Scientist: How does an antibody grip a site that mixes exposed strand backbone, greasy side chains and scattered charges? The target is a sugar 3,4-ketoisomerase QdtA cupin domain-containing protein from a Nitrososphaerota archaeon.

Target sequence: MKKIDLKVILESFDHRGAVYRGDYYKKEHFLLAEIKKGKRRGGHYHNKRVHHHVLSGKIIYKEIPLTKKGNHKKNYKEIKRIMKNGDIVKTPAYAAHLLIAIEGSIIFETSDENKTTINYQKYRDQIEIKKN

Starting antibody Fv: VH: DVQLQESGPSLVKPSQTLSLTCSVTGDSITSKIWSWIRKFPGNRLEYMGFVVVDVIFNYNPSLKSRISITRDTSKNQYYLDLNSVTTEDTATYYCANGPLAYWGQGTLVTVSA VL: DIVLTQSPATLSVTPGNSVSLSCRASQSIGKSLHWYQQKSHESPRLLIKYADELESGIPSRFSGSGSGTDFTLSINSVETEDFGMYFCQQFRSNPMTFGGGTKLEIK

Folding the sequences together gives this model.
Amino acid sequence: MKKIDLKVILESFDHRGAVYRGDYYKKEHFLLAEIKKGKRRGGHYHNKRVHHHVLSGKIIYKEIPLTKKGNHKKNYKEIKRIMKNGDIVKTPAYAAHLLIAIEGSIIFETSDENKTTINYQKYRDQIEIKKN
Amino acid sequence: DVQLQESGPSLVKPSQTLSLTCSVTGDSITSKIWSWIRKFPGNRLEYMGFVVVDVIFNYNPSLKSRISITRDTSKNQYYLDLNSVTTEDTATYYCANGPLAYWGQGTLVTVSA
Amino acid sequence: DIVLTQSPATLSVTPGNSVSLSCRASQSIGKSLHWYQQKSHESPRLLIKYADELESGIPSRFSGSGSGTDFTLSINSVETEDFGMYFCQQFRSNPMTFGGGTKLEIK
């Protein structure tokens, strides 16, 4: 079995767990994010596509597609998926997303280094209500 | 509350492999990144590395050829293996979470003939 | 590796007085620095996150300041339970490194 020595630096930690980021490599950026059982992350969208990999644990993944101005599309529907160890989702650009840990989880996120992050209040409210 | 406890031999002979266990209670080891740190005589602390999942880790370059950090999710334990030890590896070994906010009690390992 | 130099190595203080402990980084680390306390026969205890954020459950007499290369841990009105070792730790660059420590002891 080939083992991977992955260079990451602690970016933050709080009651939800730690977030680590990797150094830039060929304009790629990645995060490793812990999410404690019952805690939530996300509540935003990006101008670029991102991939979310569940390296361990189990989450509810929610997604709402938006316009480039951050508005709901006509007749939009929330996408809801249960994701577990080994699952990957490709989160489109301008798609608001929320990750809810059913079990304590580690998420690996990959994206373009020039990604922006814009809050999506409907999902941010769900994070803020569950805080502490 | 999450609690960490180191266990293993207190005496290891030179050239052998030092093997330690960290037992985690109060949370699943699958939820976090886990670290090993050691403290030498004279109060010098050295970060050794961490494990994310069985094949993803980060090791201090000074230990890279000698160190392995693994886990057993069924026992809720993670492990340190340090190969080819010398007396310079005598230290108190601690397990901790990734941010180093929760530490075990530490276990002294002496490397001596 | 980023070298953290702590000074003084030993600091003798009478309880009730205030002290400051220094940590200097060999290159800029922004605020990516933690402070730890380790009492005899205990594991390290996180005191200060990100140079100046007090960890939950730590007495308010502890505070941190600094950014870049120069960092200070301050203890206002030292209490007898504060004696022990203090370490700074950086997490700006791999590998994470610790300072050599400052021993705080009774005068």

Colleague: It has to cover the hydrophobic surface while giving buried polar groups partners to replace water. All structures and outcomes here are computed predictions, not assay measurements. Numbering is sequential along each chain; antibody residues are marked heavy or light, and the rest are the target's.

Scientist: With the starting design as the template, what does light N94S do? That CDR-L3 asparagine hydrogen-bonds to the backbone of target V8.

Colleague: It is predicted to be harmless, and the template stays. Serine only grazes V8 and I9, so that bond seems dispensable.

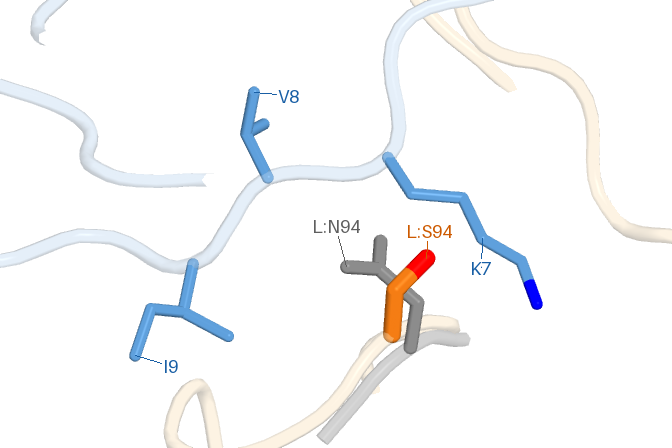
Light N94S beside target K7, V8 and I9, with the old side chain gray, the new one orange and the target blue. Each close-up shows one of several predicted models, with close polar atoms joined by dashes; the text counts only contacts that most of the models share.

Scientist: And heavy S31R + heavy F57H? The CDR-H1 serine rests on target G104. The CDR-H2 phenylalanine covers K3, I4 and D5, pairing backbones with I4 and L6.

Colleague: Predicted binding is about level, so neither is kept. Arginine adds a salt bridge to E103, while histidine preserves the old contacts. The backbone pairing may matter more than which ring sits there.

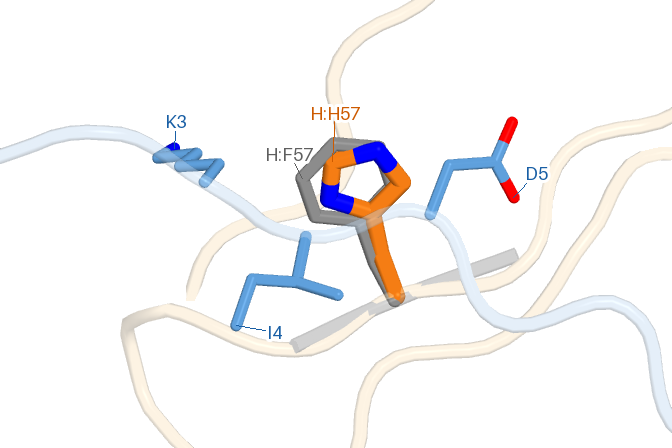
Heavy F57H with target K3, I4 and D5.

Scientist: What about heavy T30P + heavy Y102V? The threonine's backbone bonds to target S56, and the CDR-H3 tyrosine brushes K36.

Colleague: This mutant is a poorer predicted binder and is dropped. Neither new residue holds a contact, and the CDR-H1 contacts rearrange. Proline lacks an amide hydrogen and restricts the backbone, which could be responsible, though the swaps aren't separated.

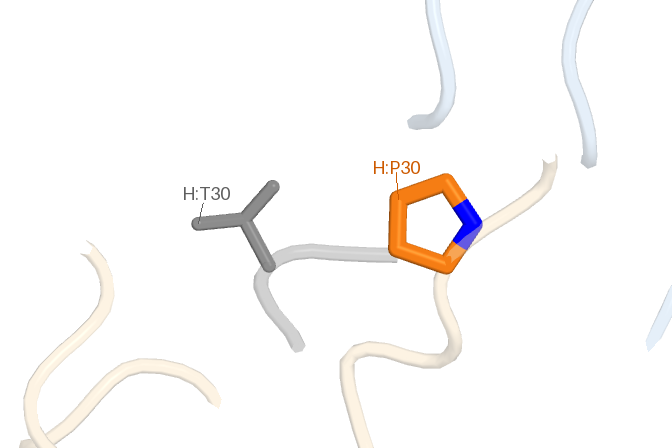
Heavy T30P, with the old binder overlaid on the new pose and no target residue near enough to draw.

Scientist: Heavy V53T changes a CDR-H2 valine lying against target L55. How does it fare?

Colleague: It is expected to enhance affinity and becomes the template. Threonine keeps the L55 contact, and heavy R71 gains a hydrogen bond to S56. A hydroxyl on a valine-shaped side chain probably suits this border between greasy and polar surface.

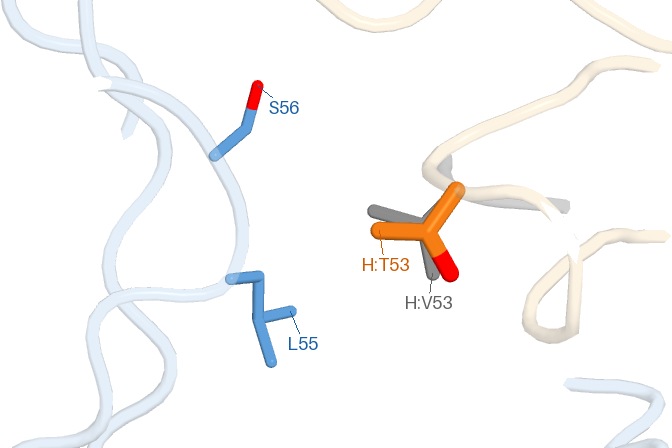
Heavy V53T near target L55 and S56.

Scientist: Take light K49M + light S56T. The framework lysine leans on target F13; the serine has no steady contact.

Colleague: The pair is predicted to impair binding, so it's left out. Methionine scarcely reaches F13, and threonine stays off the target. Light Y50 loses its hold on F13 and the S12 backbone, suggesting that the lysine helps organize this corner.

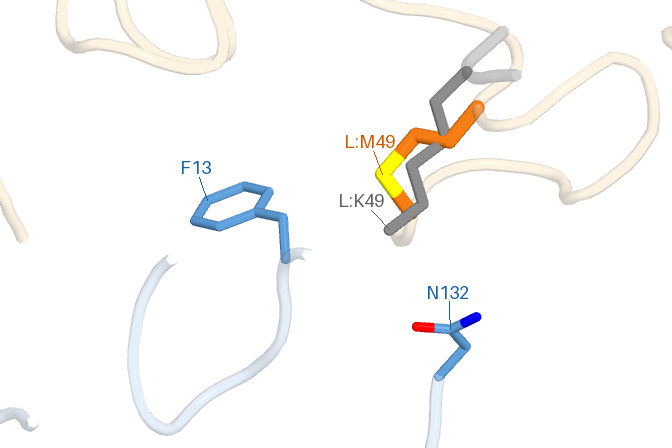
Light K49M with target F13 and N132.

Scientist: How about heavy F50Y + heavy G98D? The phenylalanine contacts target V8, and the CDR-H3 glycine just reaches Y20.

Colleague: They are predicted to be very harmful and are discarded. The complex has no reliable modelled arrangement, so I can't describe new contacts. A hydroxyl or carboxylate may be costly to bury here, but either swap could be responsible.

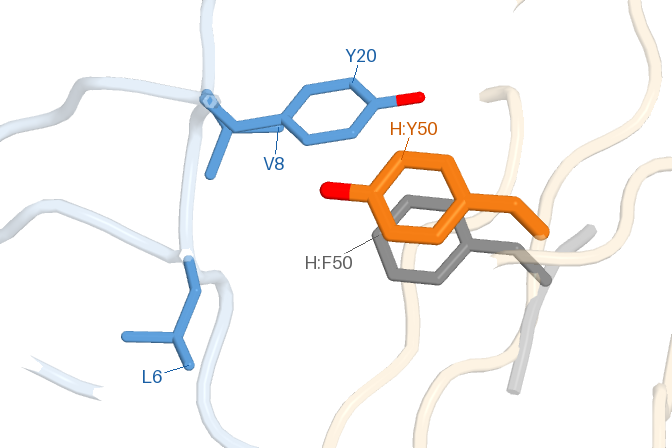
Heavy F50Y with target L6, V8 and Y20.

Scientist: What happens with heavy S31D, at the serine against target G104?

Colleague: It is expected to reduce affinity, so serine stays. Aspartate touches G104 and S105, but heavy T30 loses its bond to G104 and heavy T53 leaves L55. Repulsion from nearby target E103 is a plausible cause.

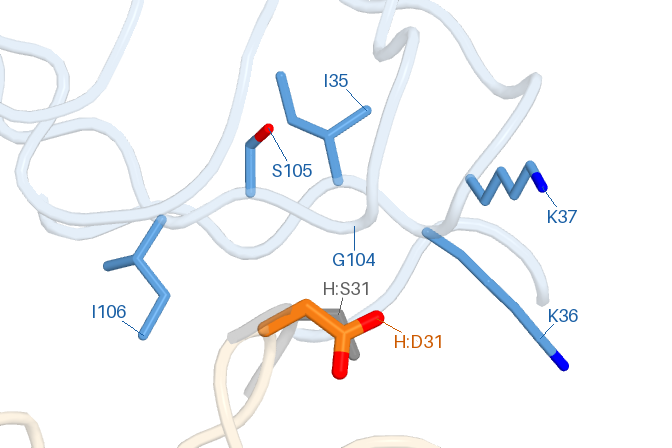
Heavy S31D among target K36, G104, S105 and I106.

Scientist: Consider heavy T30S + heavy K32R. The threonine now touches target S56 and bonds with both S56 and G104; the lysine lies along E34.

Colleague: The predicted effect is neutral, and the template stands. Serine retains only its backbone bond to S56. Arginine still meets E34 but sits near positive K36, perhaps offsetting any attraction.

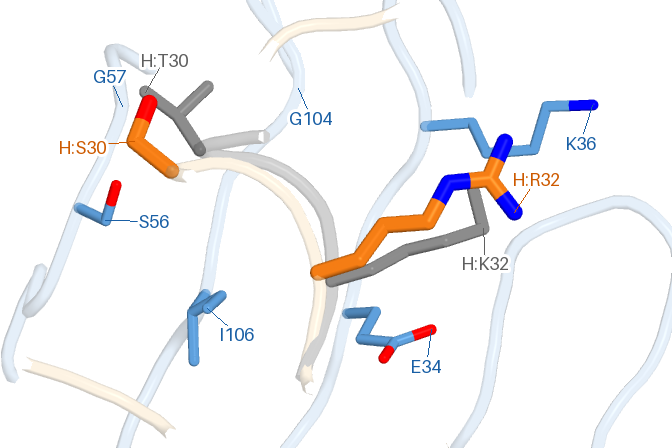
Heavy T30S + heavy K32R around target E34, K36, S56 and G104.

Scientist: And heavy T30L + heavy K32Y + heavy F57W? The originals meet target S56 and G104, E34, and the K3 to L6 stretch, respectively.

Colleague: This mutant is predicted to destabilize the complex severely and is set aside. Leucine keeps S56 but not G104, and tyrosine touches E34 and K36. Tryptophan retains the backbone pairing and K3 but no longer covers I4 or D5. The combined bulk may fit badly.

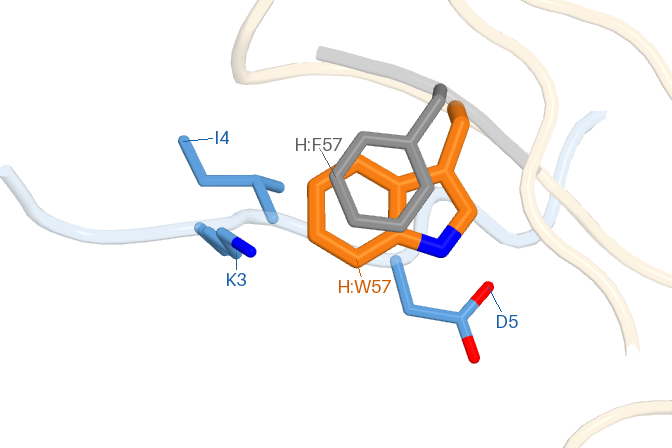
Heavy F57W beside target K3, I4 and D5.

Scientist: Heavy N58Y replaces an asparagine that touches target L6 and hydrogen-bonds to its backbone and to D5. What follows?

Colleague: It is predicted to be harmful, and isn't kept. The ring lies against L6 and K7 but makes neither bond. This spot probably prefers a short polar group that can reach the backbone.

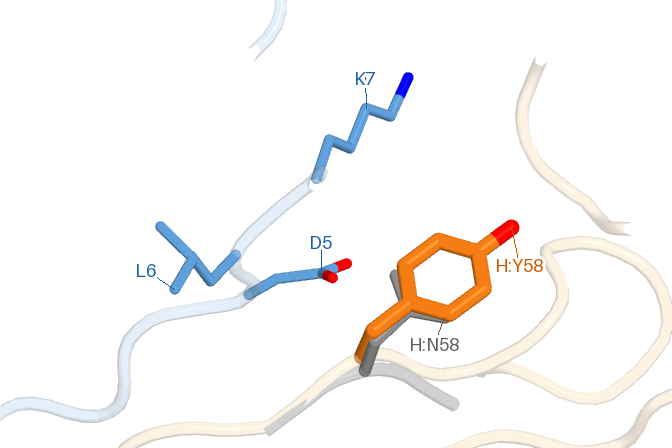
Heavy N58Y with target D5, L6 and K7.

Scientist: What of heavy I33L + heavy T53I + light R92P? The isoleucine contacts target Y20 and L32, with a backbone bond to E34. The threonine meets L55, and the arginine skims I9.

Colleague: Together they make a poorer predicted binder, leaving the template unchanged. Leucine adds I106 and proline settles against I9, but the new isoleucine only brushes L55 and S56. Losing the helpful threonine may contribute, though it isn't isolated here.

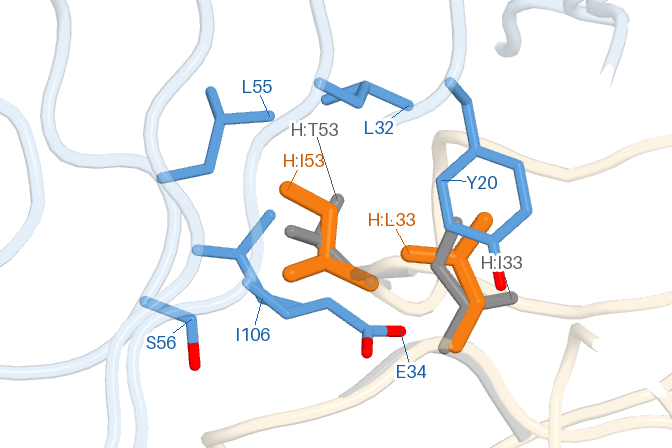
Heavy I33L + heavy T53I with target Y20, L32, E34, L55, S56 and I106.

Scientist: How does heavy T30S + light F91S do? The threonine bonds to target S56 and G104, and the CDR-L3 phenylalanine rests on L10.

Colleague: It is predicted to stabilize the complex, and both swaps enter the template. Heavy S30 keeps the S56 bond, light S91 still touches L10, and light K49 gains a bond to the F13 backbone. Removing the ring may let the light chain seat better, although neither swap appears alone. Heavy R71's bond to S56 disappears, so it seems inessential.

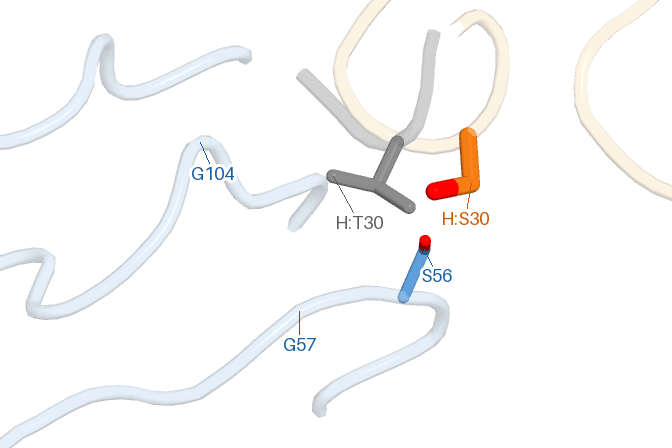
Heavy T30S near target S56, G57 and G104.

Scientist: Now heavy K32S + heavy N58S + light G30K? The lysine touches target E34 and K36, the asparagine bonds to D5 and the L6 backbone, and the glycine has no steady contact.

Colleague: The trio is predicted to improve binding and becomes the template. Heavy S58 holds the L6 bond, heavy S32 grazes E34 and I106, and light K30 stays clear. Heavy I33 gains contact with E34, heavy F50 with L32, and heavy Y59 bonds through its backbone to D5. Smaller side chains may allow a closer fit, but the credit is shared.

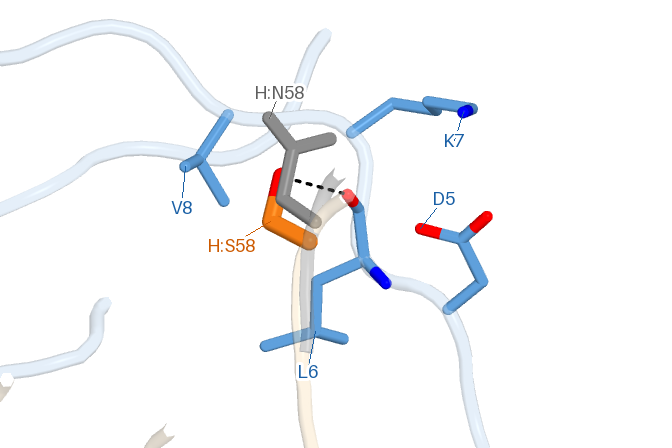
Heavy N58S alongside target D5, L6, K7 and V8.

Scientist: What about heavy S31Y + heavy S32Q + heavy V55I? The serines meet target G104 and, faintly, E34 and I106. The valine touches M1 and pairs backbones with I4.

Colleague: Expected affinity is essentially unchanged, so none is adopted. Tyrosine adds contact with E103, and the others behave like their predecessors. These positions seem to have spare room.

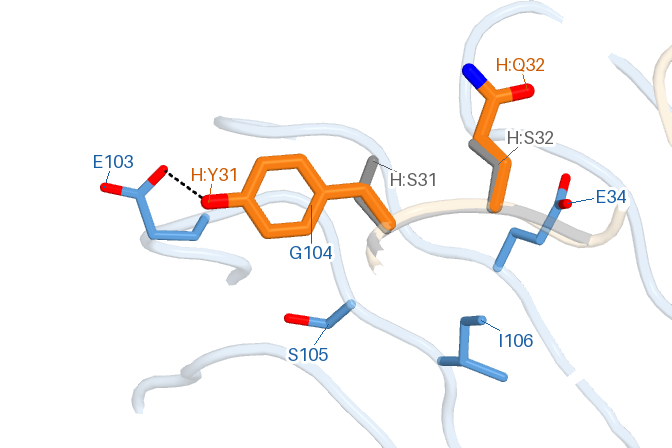
Heavy S31Y + heavy S32Q with target E34, E103, G104 and I106.

Scientist: And heavy S31K + heavy F50Y + heavy D54N? The serine sits on target G104, the phenylalanine now spans V8, Y20 and L32, and the aspartate brushes K3.

Colleague: This mutant is a far poorer predicted binder, and the template holds. Lysine forms a salt bridge with E103 and asparagine still brushes K3, but tyrosine loses L32. I suspect a hydroxyl in greasy surroundings, since both mutants with heavy F50Y fare very badly, though it always has company.

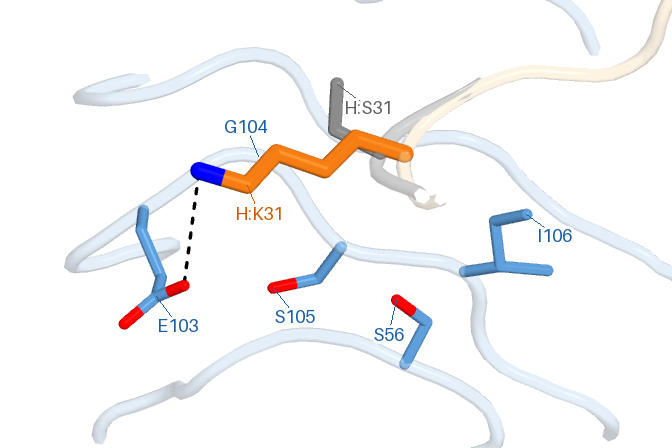
Heavy S31K near target S56, E103 and G104.

Scientist: Take heavy S58G + light S91H. The heavy serine touches target L6 and bonds to its backbone; the light one touches L10 and pairs backbones with it.

Colleague: The swaps are expected to reduce affinity and aren't carried forward. Glycine has no side chain to make the L6 bond. Histidine touches L10 and bonds to its backbone, but the backbone pairing goes. Heavy F50 also leaves Y20 and L32, so either swap may loosen the fit.

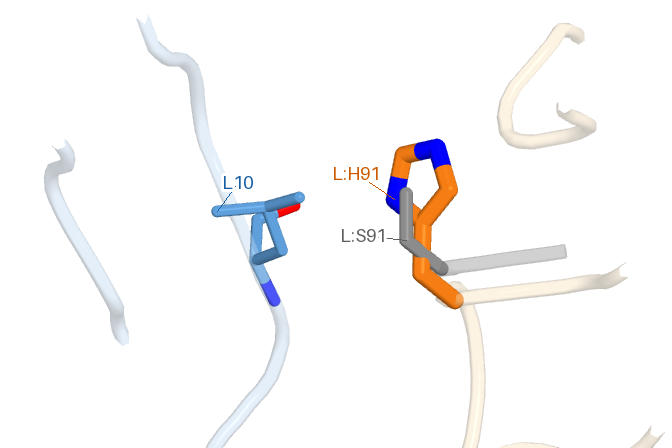
Light S91H against target L10.

Scientist: How does heavy Y59P + light S93A turn out? The tyrosine's backbone bonds to target D5, and the serine skims I9.

Colleague: It is predicted to impair binding sharply and is dropped. Alanine still skims I9. Proline touches D5 but cannot donate a backbone hydrogen bond, and neighboring heavy I56 loses L55. That makes proline the likelier cause.

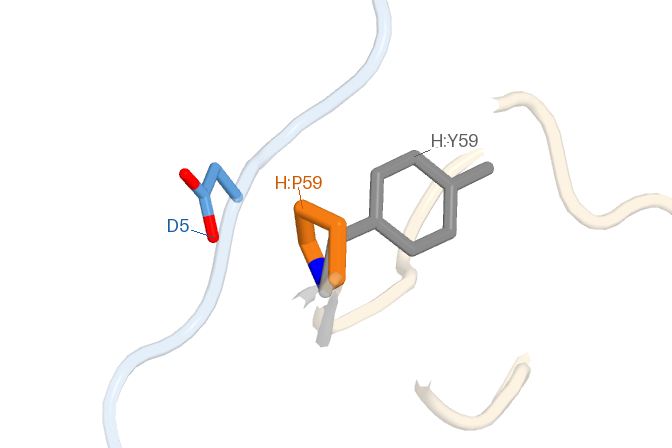
Heavy Y59P beside target D5.

Scientist: So which design is best overall?

Colleague: The template carrying heavy T30S + heavy K32S + heavy V53T + heavy N58S + light G30K + light F91S. It is a far better predicted binder than the start, with a confidently modelled interface.

Its sequence: VH: DVQLQESGPSLVKPSQTLSLTCSVTGDSISSSIWSWIRKFPGNRLEYMGFVVTDVIFSYNPSLKSRISITRDTSKNQYYLDLNSVTTEDTATYYCANGPLAYWGQGTLVTVSA VL: DIVLTQSPATLSVTPGNSVSLSCRASQSIKKSLHWYQQKSHESPRLLIKYADELESGIPSRFSGSGSGTDFTLSINSVETEDFGMYFCQQSRSNPMTFGGGTKLEIK

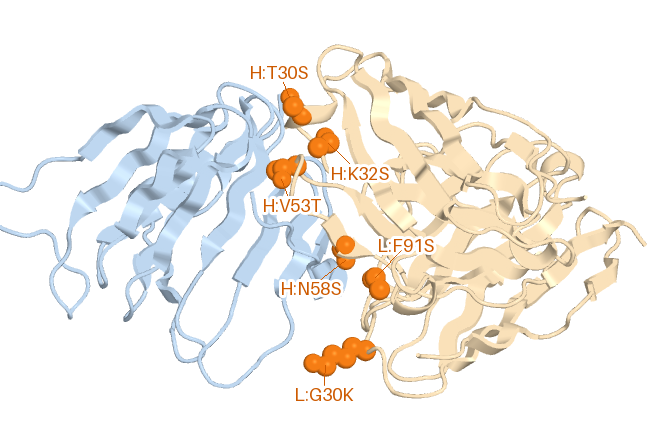
The whole final complex, with the target pale blue, the binder pale orange and side chains that differ from the start as orange spheres.

Scientist: What does this target want from a binder?

Colleague: The predictions favor backbone bonds from heavy V55, F57 and Y59 along target I4 to L6, with hydrophobic heavy I33, F50, V52 and I56 covering target L6, V8, Y20, L32, L55 and I106. Heavy P99 and light L46, K49 and Y50 surround target F13. Small hydroxyl side chains suit the edges: threonine at heavy 53, and serines at heavy 30, 32 and 58 and light 91, though those serines arrive only in combinations.

They disfavor aspartate at heavy 31 and tyrosine at heavy 58. With less certainty, they argue against proline at heavy 30 or 59, polar additions at heavy 50 or 98, methionine at light 49, and enlarging heavy 30, 32 and 57 together. Neither mutant with a salt bridge to target E103 gains predicted affinity, so close fit and satisfied backbone groups look like the better investment.